The target is a DUF2188 domain-containing protein from Cupriavidus.

Target sequence: MPNVHVVPSGGKWKVEVERGTQDTPTYDSEDAAIVAATALARKLQGELLVHGADGAIRIRNSFGNDARDVRR

Starting nanobody (both chains numbered sequentially): QVQLQESGGGLVQSGGSLRLSCAASRNIDDIYYFGWYRQAPGNQRELVASILNFDVTLYVDSVKGRFTISRDIAENTVYLQMNSLNPEDTAVYYCKGGRVVGGVFVSYWGKGTQVTVSS

The predicted pose of the binder on its target:
Amino acid sequence: MPNVHVVPSGGKWKVEVERGTQDTPTYDSEDAAIVAATALARKLQGELLVHGADGAIRIRNSFGNDARDVRR
Amino acid sequence: QVQLQESGGGLVQSGGSLRLSCAASRNIDDIYYFGWYRQAPGNQRELVASILNFDVTLYVDSVKGRFTISRDIAENTVYLQMNSLNPEDTAVYYCKGGRVVGGVFVSYWGKGTQVTVSS
Repeated sequence: MPNVHVVPSGGKWKVEVERGTQDTPTYDSEDAAIVAATALARKLQGELLVHGADGAIRIRNSFGNDARDVRR
Repeated sequence: QVQLQESGGGLVQSGGSLRLSCAASRNIDDIYYFGWYRQAPGNQRELVASILNFDVTLYVDSVKGRFTISRDIAENTVYLQMNSLNPEDTAVYYCKGGRVVGGVFVSYWGKGTQVTVSS
């Protein structure tokens, strides 16, 4: 499950994808980074992790439930 | 230019509920991000909940299961339903909206509304 991280860095925010992503842009605001990271996490059906300044995860949200185990 | 106005704050006893509203001065179809933030005395303003495109909702752990963010596009309004309130939820609550204008992400803050939870 690909994880997409929003990480504060030097007064800006980075969006980082685990495993094999290229350069990721920095964003001037947390909300801009969250919007971009959420769109990517949804596309990849992965997990969004938003980090606080202390490195702790403040938000964790999974988007990989469109193929839920519950079948009809 | 988008103006945001919060309402619905007030004094409530612990265990109680409040519903905050964030009314926008115009249509909000192109506002990709709404967030509720709060600031208690002596603390920095912190994200509480956000709602994005496709009604994706995100919550910080401390409010998960108690707070619900939603929006009504027809009323140009975003809501925060706050249940099971406790004194630690006491803060000024701010609404923030964000959208892309000319390739640049632009955001807007409301003026804030006070929520006080008494024990």

Every structure and outcome here is computed, not measured.

## Round 1

What do L52P in CDR2 and K96N in CDR3 do together? They bring a large predicted loss, with no reliable binding pose. Leu52 had rested against the target's helical Ile34, Val35 and Thr38, while Lys96 formed a salt bridge with target Asp31. Proline may distort the backbone and asparagine lacks the charge, so either could be responsible.

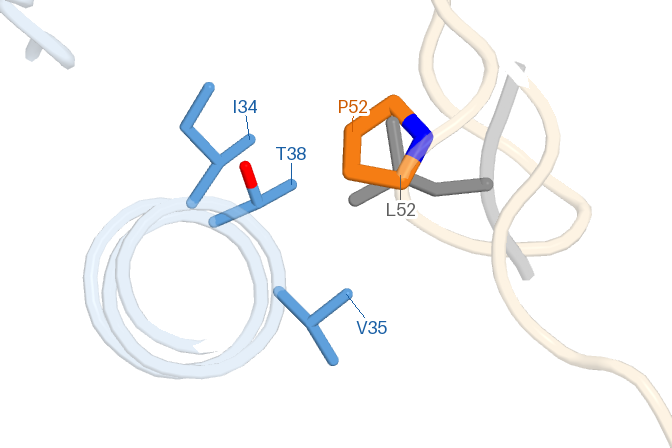
L52P overlaid on the earlier pose, with the old side chain gray, the new one orange, and target Ile34, Val35 and Thr38 blue. These views use one predicted model apiece and draw its polar contacts as dashes; the text follows the consensus of the predictions, so the two can differ.

## Round 2

How do F54Y and L58W, both in CDR2, fare? Computed binding falls sharply, and the model cannot place the nanobody with confidence. Phe54 had leaned on target Arg42, and Leu58 on target Leu48, Ile59 and Asn61. Tryptophan may be too bulky there, though tyrosine's added hydroxyl could also contribute.

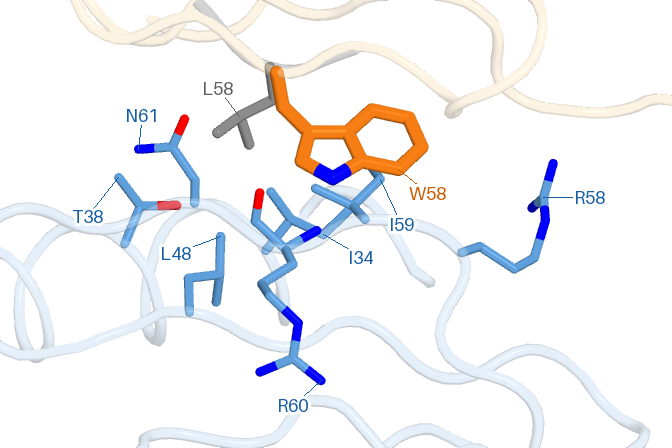
L58W overlaid on the earlier pose, near target Leu48, Ile59 and Asn61.

## Round 3

What follows from S107V in CDR3? The design is predicted to bind far worse and has no dependable pose. Ser107 only grazed target Asp31, which explains little, although a nonpolar side chain may sit poorly beside that charge.

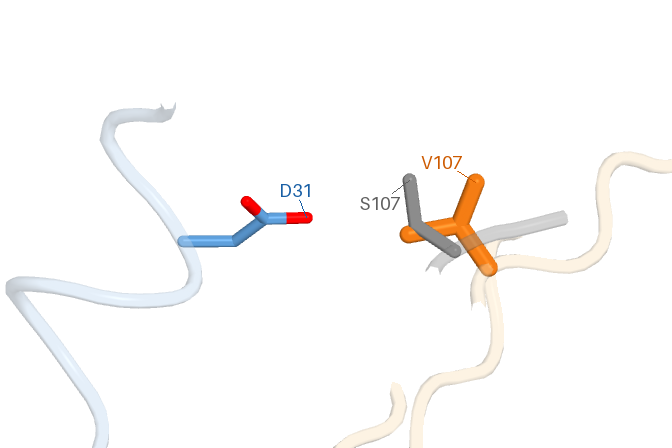
S107V beside target Asp31.

## Round 4

What is the effect of F105W in CDR3? It gives a predicted gain and becomes the best design so far. Trp105 keeps phenylalanine's packing against target Asp31, Ala32 and Val35 and adds hydrogen bonds to target Ser29 and Asp31. A ring that can both pack and donate a hydrogen bond seems to suit this partly polar site. The binder's Tyr33 also picks up target Ile34.

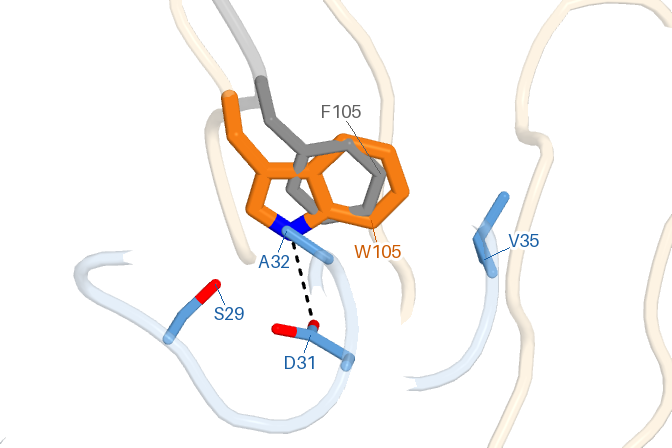
F105W with target Ser29, Asp31, Ala32 and Val35.

## Round 5

How do Y59Q in CDR2 and S107N in CDR3 compare with the best design so far? They badly underperform in silico, leaving the pose uncertain. Tyr59 had only brushed target Arg58 and Ile59, but Ser107 had by now been hydrogen bonding to target Asp31. The longer asparagine may disrupt that bond, though the edits cannot be separated.

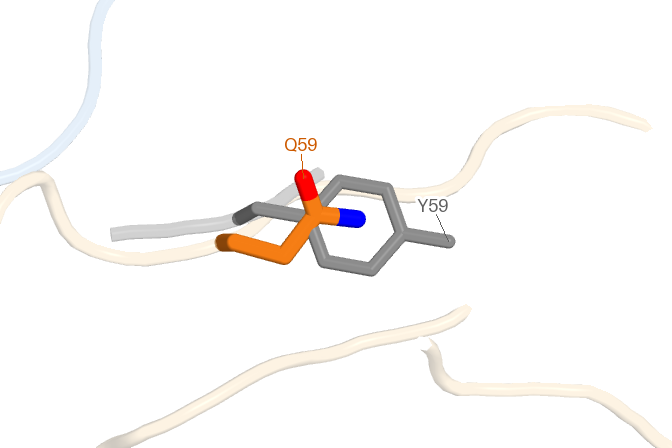
Y59Q, with no target residue close enough to draw.

## Round 6

What happens with N53R and V56I in CDR2? Computed binding goes up, and both edits are carried forward. Ile56 retains valine's contacts with target Arg42 and Phe63 and also reaches Thr38. Asn53 had skimmed target Arg42, whereas Arg53 has no consistent partner. Fuller packing by isoleucine is a plausible cause, but neither edit is tested alone.

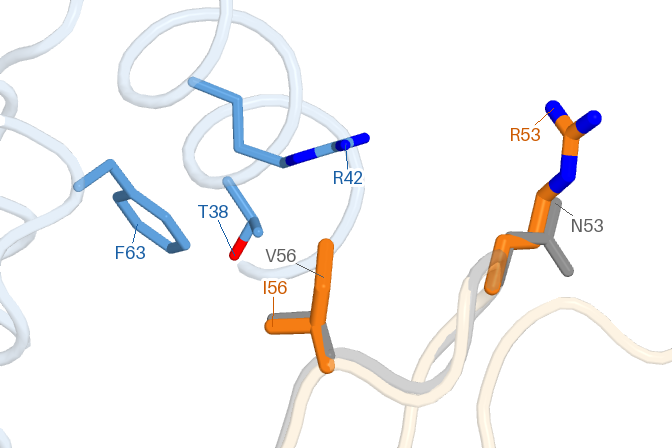
V56I and N53R with target Thr38, Arg42 and Phe63.

## Round 7

What does V100F in CDR3 do? Predicted binding is essentially unchanged, and the edit is not kept. Neither side chain makes lasting contact with the target, so the ring probably has nothing to pack against.

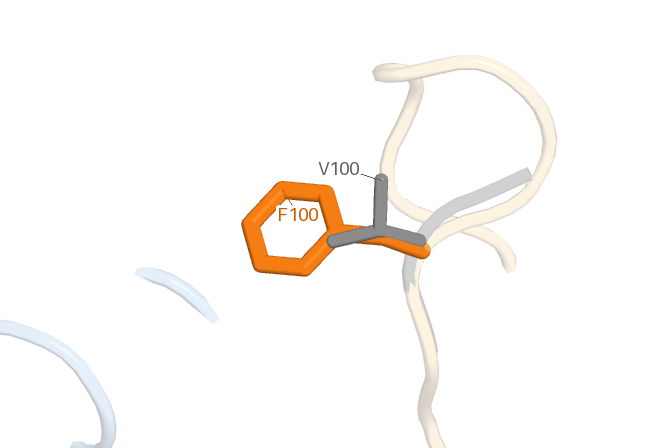
V100F, with no target residue close enough to draw.

## Round 8

How does Y32R in CDR1 turn out? It is computed to be strongly unfavorable, and no credible pose emerges. Tyr32 had only slight contact with target Val35, so the contacts do not explain a loss this large.

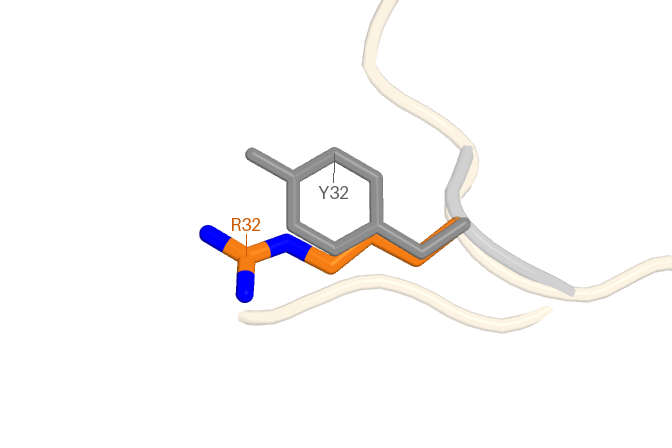
Y32R overlaid on the earlier pose, with no target residue close enough to draw.

## Round 9

What comes of Y33N in CDR1? The result is a steep predicted loss, without a trustworthy pose. Tyr33 had lain against target Asp31, Ile34 and Val35. A polar amide may be a poor neighbor for the two hydrophobic residues.

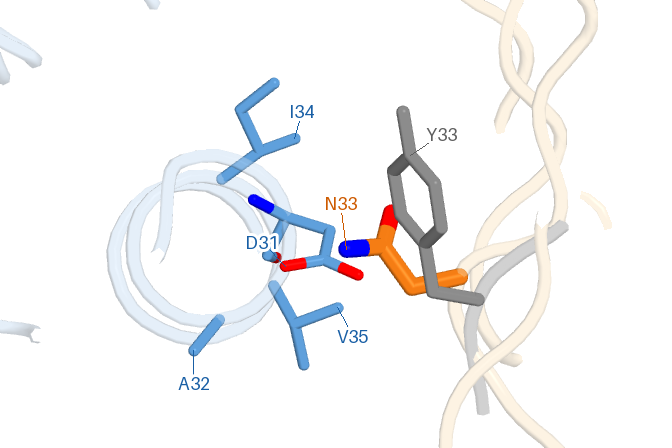
Y33N overlaid on the earlier pose, near target Asp31, Ile34 and Val35.

## Round 10

What about Y32D and Y33A together in CDR1? The pair outperforms the best design so far in silico and takes its place. Asp32 grazes target Val35 as tyrosine did, while Ala33 trades the ring's packing for a light touch on the same residue. Leu52 loses target Val35, and Ser107 loses its hydrogen bond to target Asp31.

These thinner contacts do not explain the gain, and neither edit can be credited alone. They do show that the ring at position 33 is dispensable in the model, at least alongside Asp32.

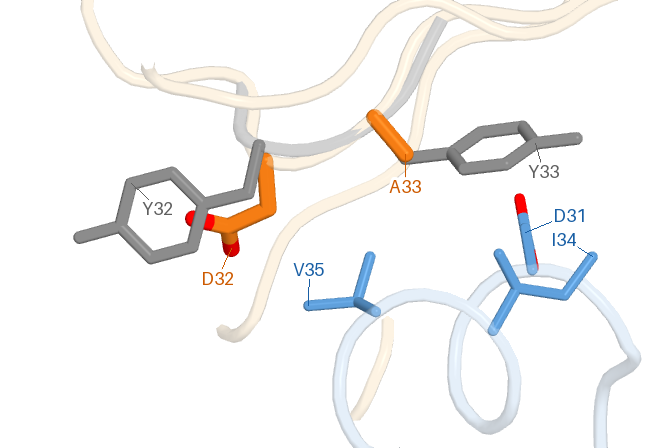
Y33A and Y32D with target Asp31, Ile34 and Val35.

## Round 11

Where do I56S in CDR2 and W105R in CDR3 lead? The variant is predicted to bind much worse, and its placement is unresolved. Serine is probably too small and polar to replace Ile56 against target Thr38, Arg42 and Phe63. Arginine could in principle pair with target Asp31, but lacks the ring that covered target Ala32 and Val35. Either change may be enough.

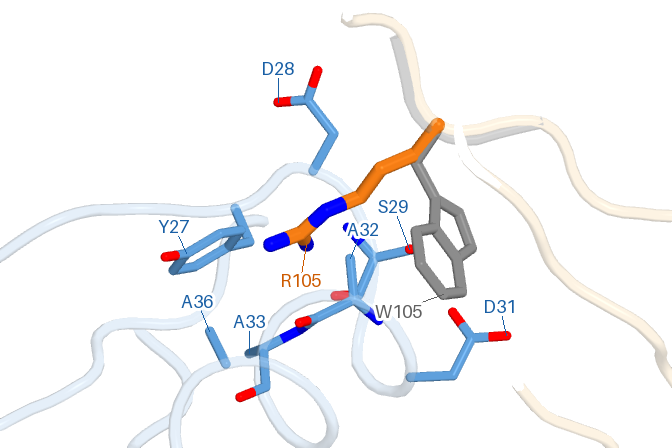
W105R overlaid on the earlier pose, near target Ser29, Asp31 and Ala32.

## Round 12

What do Y59F in CDR2 and G98W in CDR3 produce? Computed binding drops steeply, with no convincing pose. Tyr59 had been at the fringe of target Arg58 and Ile59, and Gly98 at the fringe of target Asp31. Replacing glycine with tryptophan could crowd the interface or strain the loop, but the lost tyrosine hydroxyl cannot be ruled out.

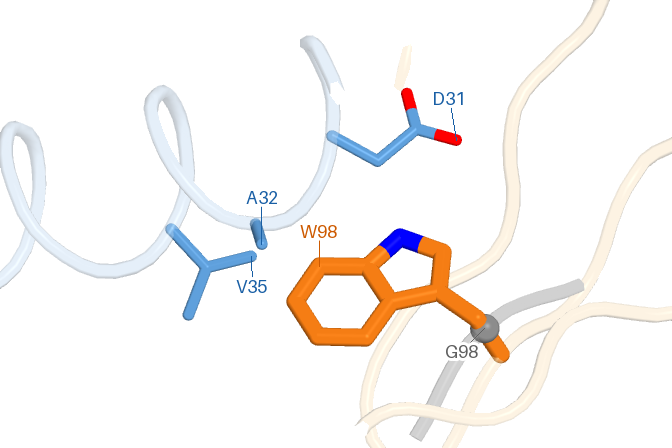
G98W with target Asp31, Ala32 and Val35.

## Round 13

What does W105F do in the current CDR3? It brings a predicted loss. Phe105 still packs against target Asp31 and Ala32, but loses Val35 and the hydrogen bonds to Ser29 and Asp31. The binder's Val60 also loses target Arg58. Tyr37 gains a hydrogen bond to target Asp31, and the binder's Asp32 and Leu52 settle against target Val35, apparently without compensating. Tryptophan is thus preferred to phenylalanine in two different backgrounds.

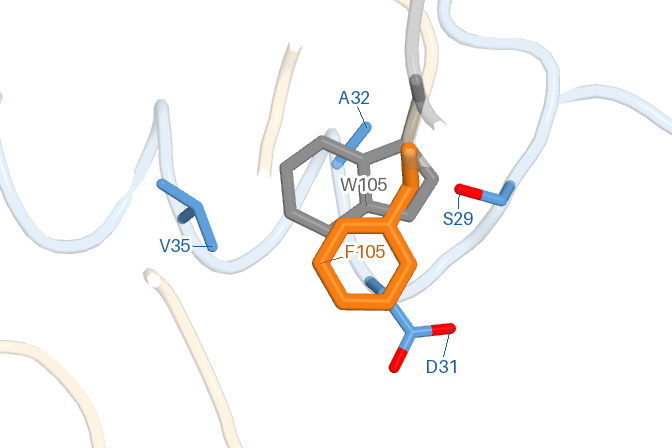
W105F with target Ser29, Asp31, Ala32 and Val35.

## Round 14

How does L58G in CDR2 perform? It is computed to be highly unfavorable, and the model finds no firm pose. Glycine removes the side chain that met target Leu48, Ile59 and Asn61, probably leaving a gap against the target's strands.

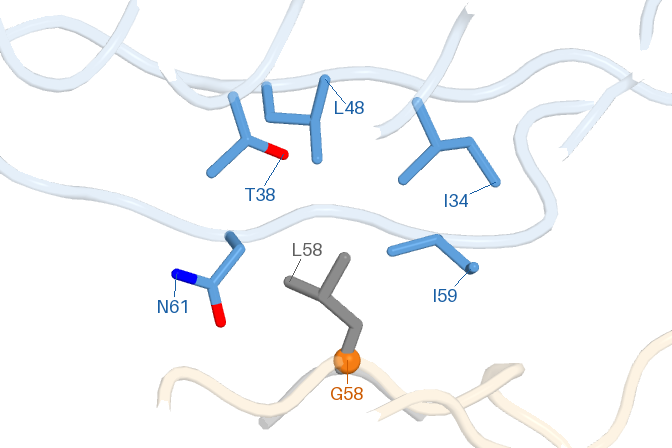
L58G overlaid on the earlier pose, near target Leu48, Ile59 and Asn61.

## Round 15

And L58T at the same position? It underperforms by a wide margin in silico. Thr58 keeps target Ile59 but loses Leu48 and Asn61. The binder's Thr57 gains a backbone hydrogen bond to target Asn61, and Leu52 regains target Val35, yet the loss stands. Together with the glycine result, this suggests that the site needs leucine's hydrophobic reach.

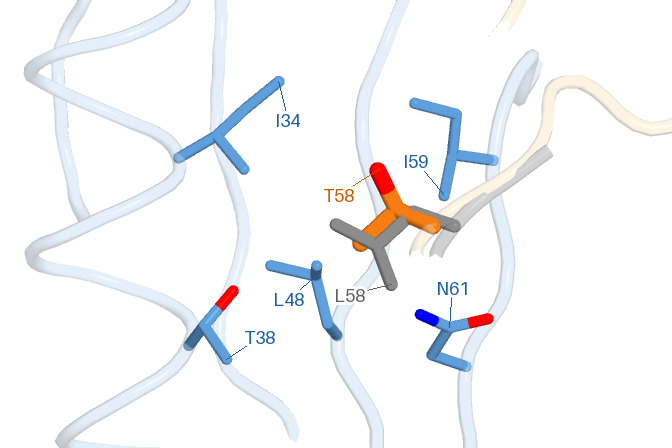
L58T with target Leu48, Ile59 and Asn61.

## Round 16

What is the outcome of Y59W in CDR2? Computed binding goes down. Like tyrosine, Trp59 only skims target Arg58 and Ile59, and it adds a faint contact with Asn61. The larger ring finds no substantial packing, but the contacts leave the loss unexplained.

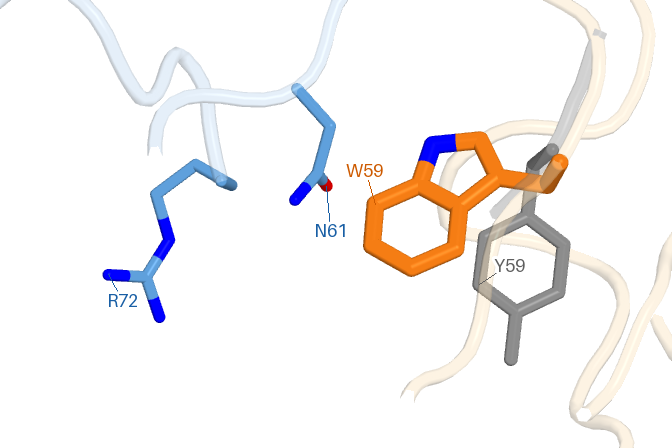
Y59W with target Asn61 and Arg72.

## Round 17

How do F54A and I56Y in CDR2 fare together? They are predicted to bind worse. Ala54 swaps phenylalanine's by now slight contact with target Arg42 for an equally slight one with Arg68. Tyr56 keeps target Arg42 and Phe63, adds packing on Arg68 and a hydrogen bond to Arg42, but loses Thr38. That loss or the missing Phe54 ring may outweigh the new contacts.

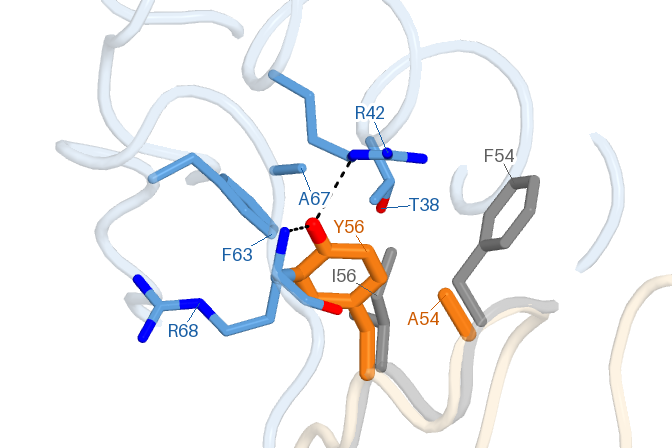
I56Y and F54A with target Thr38, Arg42, Phe63 and Arg68.

## What the predictions favor

The overall best is the round 10 design, carrying Y32D, Y33A, N53R, V56I and F105W. It has a confidently modelled interface and is predicted to bind far better than the starting nanobody.

Final sequence: QVQLQESGGGLVQSGGSLRLSCAASRNIDDIDAFGWYRQAPGNQRELVASILRFDITLYVDSVKGRFTISRDIAENTVYLQMNSLNPEDTAVYYCKGGRVVGGVWVSYWGKGTQVTVSS

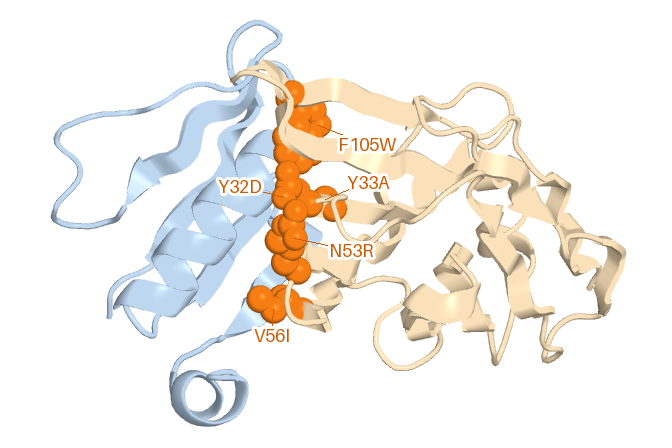
The final complex, with the target pale blue, the binder pale orange, and side chains that differ from the start as orange spheres.

Around the start of the target's helix, the predictions favor tryptophan at binder position 105, packing against Ala32 and Val35 while hydrogen bonding to Ser29 and Asp31. The positively charged Lys96 also pairs with target Asp31.

In CDR2 they favor medium-sized aliphatic side chains: Leu52 against target Thr38, Ile56 against target Thr38, Arg42 and Phe63, and Leu58 against target Leu48, Ile59 and Asn61.

The framework contributes too, although no edit tests it. Glu46 forms a salt bridge with target Arg58, Val60 packs against target Arg58 and Ile59, and the backbone of Asp61 and the residue Lys64 hydrogen bond to the backbone of target Arg58 and Arg60, respectively.

In CDR1, the predictions favor Asp32 and Ala33 as a pair, and disfavor arginine at 32 or asparagine at 33. They also argue against shrinking Leu58, putting valine at 107 or putting tryptophan at 59. Even positions with little target contact can be costly to change in the model.